Interviewer: The target is the C-terminal region of TonB, with this sequence: MARRRIQLVWLVAALLLVCSARARAEEEKVNTIREAIAKIGSCWKPPPLARANPIDITVIVSFNRAGEILGRPRITYESEQATDNDRVEYRVAVMEALQRCSPMPFTDSMAGAVAGRPFAIQFHNRKPPPPQPTEKRAWLTPKIL

The starting antibody Fv is: VH: QVQLVQSGAEVKKPGSSVKVSCKASGGNFKNLVLSWVRQAPGQGLEWMGWIIPGDGKTNYAQKFQGRVIITADESSNTAYMELNSLKSEDTAVYYCAKRLPYEYGNIKLFLLNALDIWGQGTMVTVSS VL: DIVLTQTPLSLPVSLGDQASISCRSSQSLSHGDDDTFLHWYLQKPGQSPKLLIYKVSNRASGVPDRFSGSGSGTDFTLKISRVEAEDLGVYFCSQNIISHPITFGAGTKLELK

Co-folded model of the target and the binder:
Amino acid sequence: MARRRIQLVWLVAALLLVCSARARAEEEKVNTIREAIAKIGSCWKPPPLARANPIDITVIVSFNRAGEILGRPRITYESEQATDNDRVEYRVAVMEALQRCSPMPFTDSMAGAVAGRPFAIQFHNRKPPPPQPTEKRAWLTPKIL
Amino acid sequence: QVQLVQSGAEVKKPGSSVKVSCKASGGNFKNLVLSWVRQAPGQGLEWMGWIIPGDGKTNYAQKFQGRVIITADESSNTAYMELNSLKSEDTAVYYCAKRLPYEYGNIKLFLLNALDIWGQGTMVTVSS
Amino acid sequence: DIVLTQTPLSLPVSLGDQASISCRSSQSLSHGDDDTFLHWYLQKPGQSPKLLIYKVSNRASGVPDRFSGSGSGTDFTLKISRVEAEDLGVYFCSQNIISHPITFGAGTKLELK
Repeated sequence: MARRRIQLVWLVAALLLVCSARARAEEEKVNTIREAIAKIGSCWKPPPLARANPIDITVIVSFNRAGEILGRPRITYESEQATDNDRVEYRVAVMEALQRCSPMPFTDSMAGAVAGRPFAIQFHNRKPPPPQPTEKRAWLTPKIL
Repeated sequence: QVQLVQSGAEVKKPGSSVKVSCKASGGNFKNLVLSWVRQAPGQGLEWMGWIIPGDGKTNYAQKFQGRVIITADESSNTAYMELNSLKSEDTAVYYCAKRLPYEYGNIKLFLLNALDIWGQGTMVTVSS
Repeated sequence: DIVLTQTPLSLPVSLGDQASISCRSSQSLSHGDDDTFLHWYLQKPGQSPKLLIYKVSNRASGVPDRFSGSGSGTDFTLKISRVEAEDLGVYFCSQNIISHPITFGAGTKLELK
């Protein structure tokens, strides 16, 4: 009686852990562009302000169907005001972010849509700009001449 | 704010080539993804291809594969579209345009959104 | 390639009218809860196209709130609540979903009766 109840408790606990892991894995599957950019954002840990000035850094990266990085990511842009230290800190942080996200947990559908295609991804550490107010633009007014 | 300024109108004979330029200012050229779109007189819009100037990668519409060459010169902040073996049906206004960034948190994608800034267009006339 | 069919091709209006322009895609542009990459442009004679609405319903900078976009799947609509003279021109829908080349609708000419 006591050994059977103890075994049952461990079996139920193991089943609950498996169910929780399975549910968590399904919630983390990437099936949309919004989910992909959110996943990459969750992997992004910018250098602390005490270690580097905030800069923008752009990387070109491709993924295979398994969500692994295809080839070598290429840094194509770093903010012009960046110091040598800022560049080192942000390059490392970008590569660590890509490693934390690899493999991307693509669904079969998403994998088919994204495999082999280059993505130009900018990482930054700025607050979003405030929303712009609505205003008329000159292109909505007929031009004379 | 980004501005795109294109080269002037051209008149070409069939079988020749044209090279249209698109100079970017007021932004960061390496962060642009530039598309080329054409419009025949009285017709709709037709996408030709794009370039990532920062690494030179291109993608061409199947219709233009083998005739179009899109390049970028980072030193002059200028992209180029060359169309070879011109025919009369290539008579059109040729536009360059940039992508609106797709933003989420601290991440931007440059390949996925609408064309928000367009050049003024370059009229290319192909006639004998 | 994804074909976008606009209706009507010509839309005669009086100033102050409400206008509605349809864009139908040859396949669904929706995918789960993802953003839908369906956009609207306005082109006036002798001018470049200008971005009006992006991702179905988001107004570009400086676009007045009389412009609205809606839709999902294969069916999309641009509405103008009260047409002004500056709104006349040709409206194009466009898609750029990741696995396909960019395509445009044939255009809808908004013109005075």

Designer: All structures and binding outcomes here are computed rather than measured.

Interviewer: The first trial is L:D33->Q. What is the predicted effect on binding?

Designer: Negligible. With H: and L: marking the sequentially numbered heavy and light chains, and target residues unprefixed, L:D33 sits in CDR-L1. Glutamine removes its like-charge pairing with E35 and keeps the backbone hydrogen bond to R34, so that repulsion seems to cost little. The starting design remains the running best.

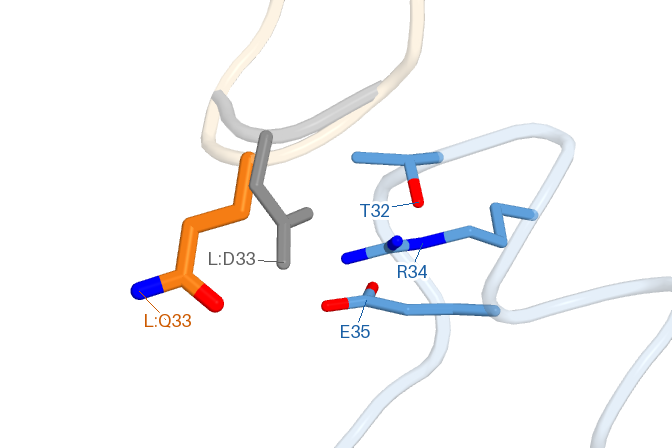
L:D33->Q near T32, R34 and E35, with the old side chain gray, the new one orange and target residues blue. Only one of the repeated predictions is pictured each time, with dashes for its possible hydrogen bonds; the text goes by what most predictions agree on, which may be fewer bonds.

Interviewer: Is H:G105->A predicted to bind worse than the running best?

Designer: Yes, worse. Both residues only graze H124 from CDR-H3, and new contacts elsewhere with T76 and R34 don't explain a decline. The loop may need glycine's backbone freedom.

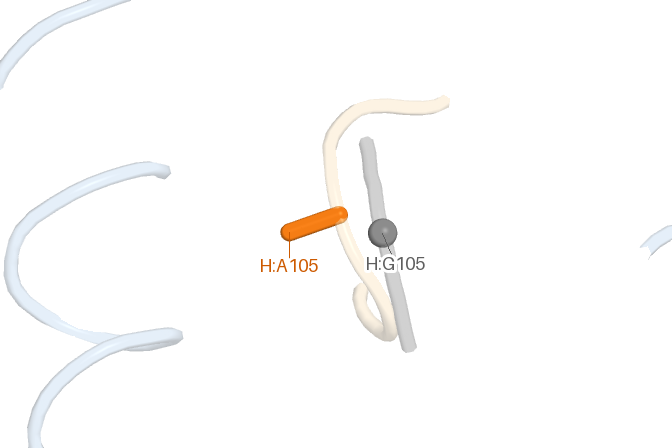
Close-up of H:G105->A, with no target residue near enough to draw.

Interviewer: Would ordering H:D55->N give me a better binder?

Designer: No, a far worse one is predicted. This CDR-H2 residue still packs against I60 and now also touches R74. Asparagine is similar in shape but neutral, so losing a negative charge near that arginine may be the cost.

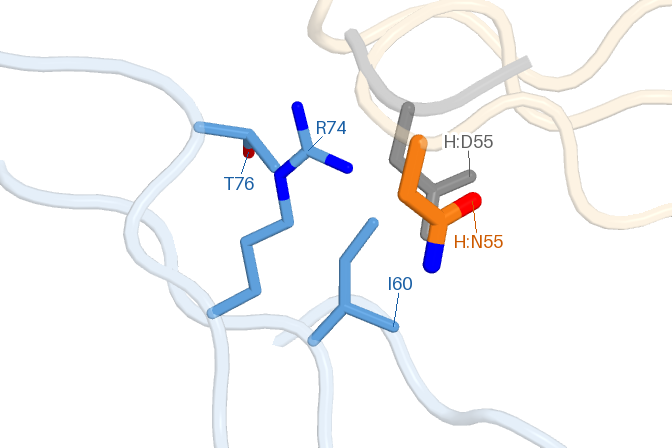
H:D55->N beside I60, R74 and T76.

Interviewer: Suppose H:N106->T is introduced. What happens?

Designer: Predicted binding weakens sharply. H:N106 in CDR-H3 pairs backbone to backbone with H124. Threonine still touches and hydrogen-bonds to H124, but the main-chain pairing is no longer evident. Its branching close to the backbone may distort the loop.

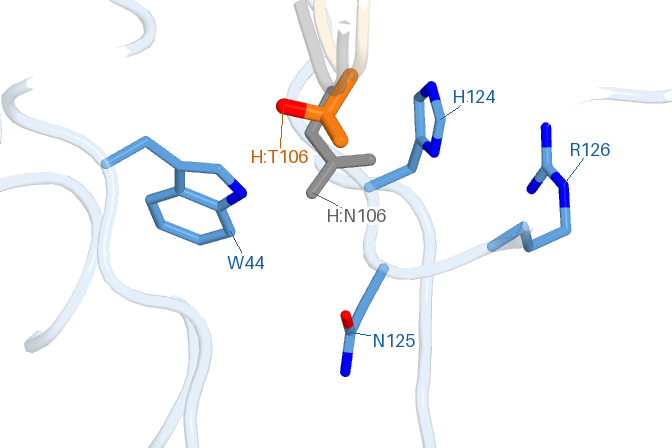
H:N106->T with W44, H124, N125 and R126.

Interviewer: Is H:F110->G likely to gain or lose affinity?

Designer: It is predicted to lose a great deal. Glycine keeps the CDR-H3 backbone bond to A120, but the ring's packing across T58, A120 and Q122 vanishes, and L:S99 loses A113. Backbone pairing apparently cannot replace a ring covering these strands.

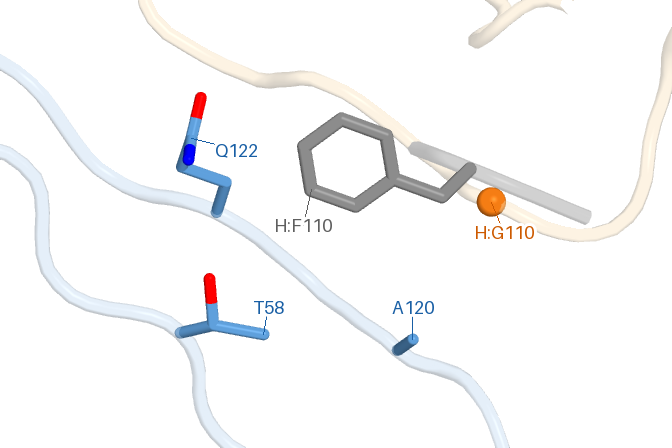
H:F110->G with T58, A120 and Q122.

Interviewer: Sum up the predicted effect of L:F37->Y.

Designer: Neutral. This CDR-L1 phenylalanine has no stable target contact, and tyrosine only brushes I33. Elsewhere, H:L109 trades I121 for F119 and L:V63 loses W139. The extra hydroxyl seems to offer little.

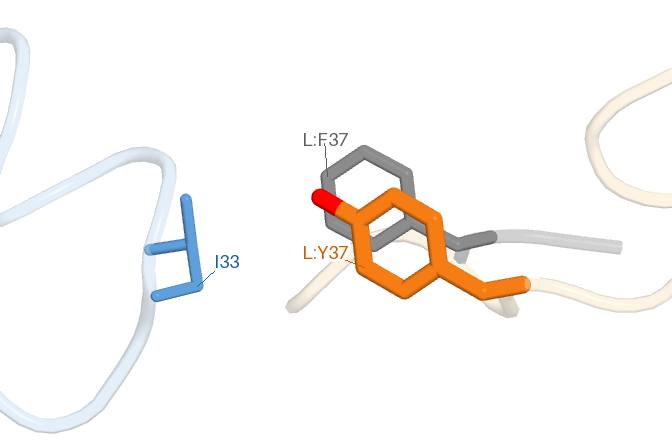
L:F37->Y near I33.

Interviewer: Is L:D34->E worse than the running best?

Designer: No, it is predicted to be equivalent. Both acids, in CDR-L1, pack against T32 and I33 and hydrogen-bond to the backbone of I33 and R34. A carboxylate suits the exposed amides at the start of a helix, and either length appears to reach them.

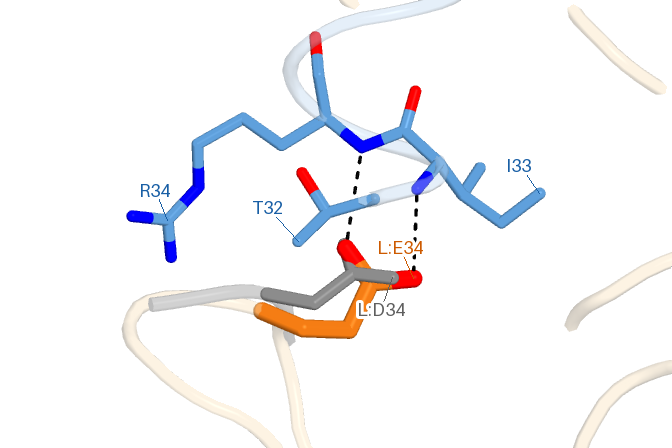
L:D34->E with T32, I33 and R34.

Interviewer: Would H:N31->H be a better binder to order?

Designer: No, it is expected to be far worse. In CDR-H1, asparagine hydrogen-bonds to T58 and packs against Y77. Histidine keeps both and adds packing on T58, so the contacts don't explain the drop. The ring may be too bulky.

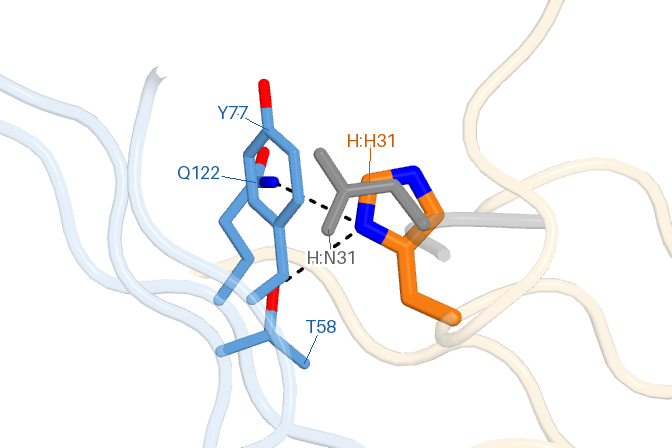
H:N31->H among T58, Y77 and Q122.

Interviewer: What happens if H:I107->D goes in?

Designer: Predicted binding falls steeply. This CDR-H3 isoleucine nestles among I37, G41, W44 and F123, a hydrophobic patch between helix and strand. The variant has no reliable pose, plausibly because burying a charge there is costly.

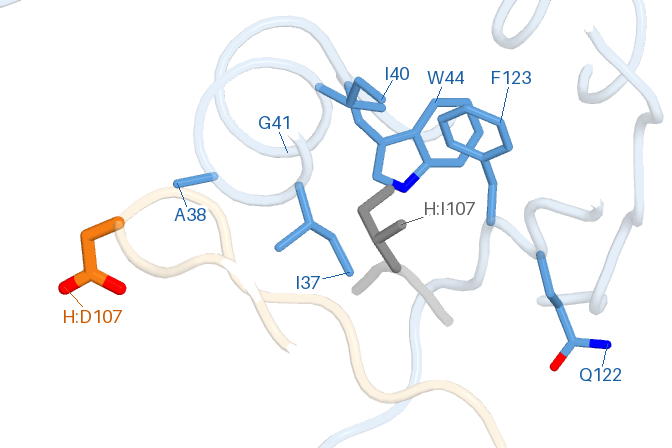
H:I107->D laid onto the earlier design's pose, with I37, G41, W44 and F123 among the residues drawn.

Interviewer: Does L:H31->G gain or lose affinity?

Designer: Likely neither; predicted affinity holds. The CDR-L1 histidine packs against the target's N31 and T32 and hydrogen-bonds to the N31 backbone. Glycine gives that up, two neighbouring hydrogen bonds go, and H:L111 loses F119. The contacts don't explain this tolerance, though histidine may contribute little overall.

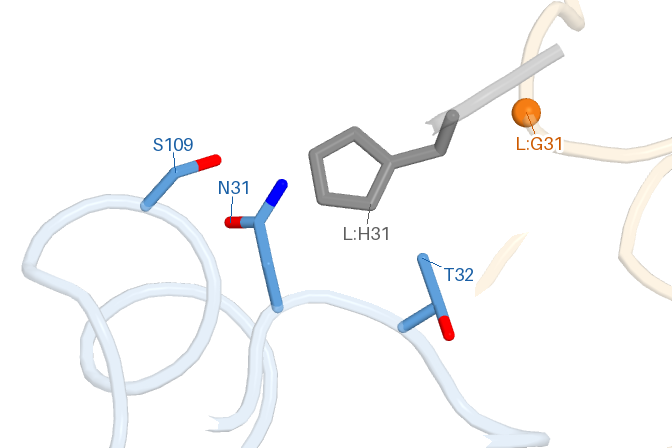
L:H31->G near N31, T32 and S109.

Interviewer: Briefly, what is predicted for H:G54->L?

Designer: A severe decline. The CDR-H2 glycine just skims T76, and with leucine the complex cannot be placed with confidence. I infer that so large a side chain doesn't fit.

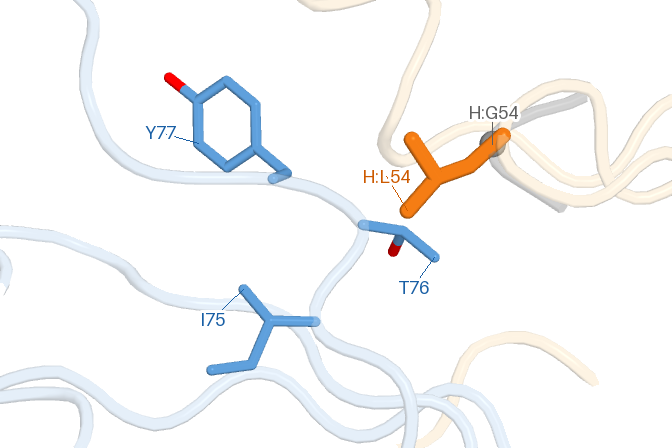
H:G54->L laid onto the earlier design's pose, beside I75, T76 and Y77.

Interviewer: Is H:G54->A worse than the running best?

Designer: No, it is predicted to be better. Alanine turns glycine's glancing touch into packing against T76, and elsewhere L:D33 no longer sits close to E35. A methyl group seems to fill a gap too small for leucine. This edit is carried forward in the new running best.

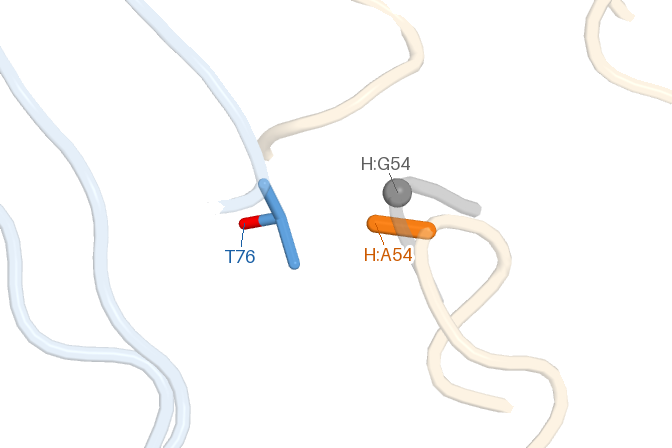
H:G54->A beside T76.

Interviewer: Would ordering H:G105->T get me a better binder?

Designer: No, a worse one is expected. In the running best, this glycine makes a backbone hydrogen bond to H124. Threonine loses it and only brushes G41 and H124. Together with the alanine result, that suggests the loop prefers no side chain here.

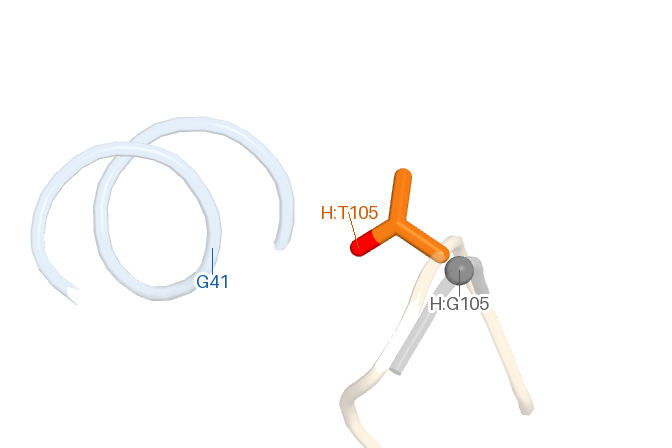
H:G105->T near G41.

Interviewer: Suppose we introduce H:N31->M. How does binding respond?

Designer: It is predicted to weaken greatly. Methionine keeps the Y77 packing but loses the hydrogen bond to T58. Elsewhere, H:K30 loses Y77, H:F110 loses T58 and L:I98 loses its bond to R117. Since histidine retains the T58 bond and also fares badly, asparagine's compact size probably matters alongside its polarity.

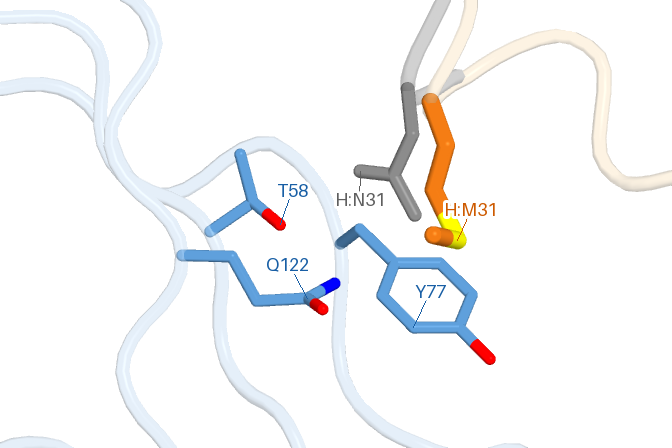
H:N31->M among T58, Y77 and Q122.

Interviewer: Is L:D35->H likely to gain or lose affinity?

Designer: The prediction is a large loss. This CDR-L1 aspartate is only marginally in contact with R34 in the running best, and histidine makes no lasting contact. That seems too small a change, but the aspartate forms a salt bridge with R34 in the starting design, so its charge may be what counts.

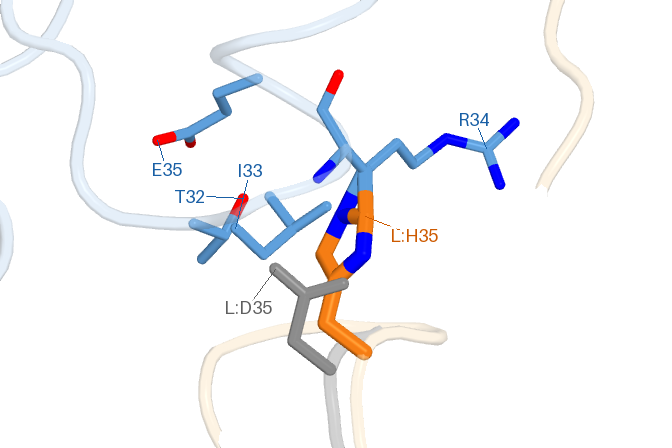
L:D35->H near T32, I33, R34 and E35.

Interviewer: A verdict on the predicted effect of H:K30->M?

Designer: Decline. The CDR-H1 lysine packs against Y77, whereas methionine only grazes T76 and Y77, and L:D33 again lies near E35. Lysine's chain and charged tip may suit the aromatic ring better.

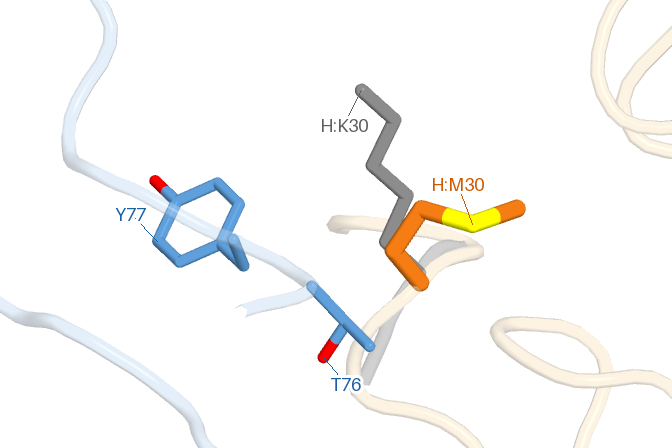
H:K30->M beside T76 and Y77.

Interviewer: Is L:H31->K worse than the running best?

Designer: No, it is predicted to be better, and it is kept. In the running best, histidine makes only light contact with the target's N31 and T32. Lysine packs against both and hydrogen-bonds to the N31 backbone and to S109. Its reach probably supplies something that neither histidine nor glycine can.

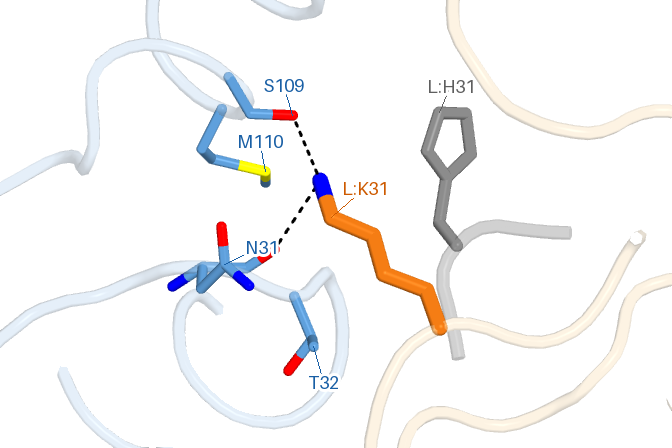
L:H31->K with N31, T32, S109 and M110.

Interviewer: Which design is best overall?

Designer: The one carrying H:G54->A and L:H31->K, which has a confidently modelled interface and is predicted to bind far better than the start. Its sequence is: VH: QVQLVQSGAEVKKPGSSVKVSCKASGGNFKNLVLSWVRQAPGQGLEWMGWIIPADGKTNYAQKFQGRVIITADESSNTAYMELNSLKSEDTAVYYCAKRLPYEYGNIKLFLLNALDIWGQGTMVTVSS VL: DIVLTQTPLSLPVSLGDQASISCRSSQSLSKGDDDTFLHWYLQKPGQSPKLLIYKVSNRASGVPDRFSGSGSGTDFTLKISRVEAEDLGVYFCSQNIISHPITFGAGTKLELK

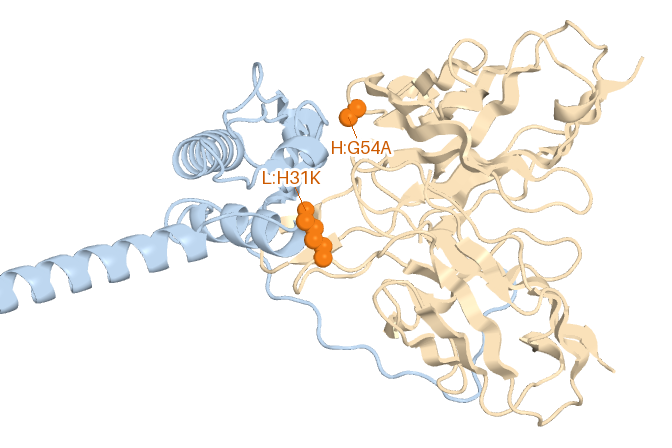
The final complex, with the target pale blue, the binder pale orange and the side chains of H:G54->A and L:H31->K as orange spheres.

Interviewer: What does this target want from a binder?

Designer: The predictions favor a CDR-H3 that pairs its backbone with A120, Q122 and H124, places hydrophobic H:I107 against I37, W44 and F123, and lays aromatic H:F110 over T58, A120 and Q122. That loop does best with glycine at H:105 and asparagine at H:106.

Around it, they favor a compact hydrogen-bonding asparagine at H:31 for T58, lysine at H:30 for Y77, a small alanine at H:54 for T76, and lysine at L:31 reaching N31 and S109. Aspartate is preferred at H:55 and L:35, near R74 and R34 respectively, while either acid serves at L:34.

They disfavor removing those negative charges, putting charge at H:107, stripping the ring from H:110, adding a side chain at H:105, or crowding H:31 and H:54.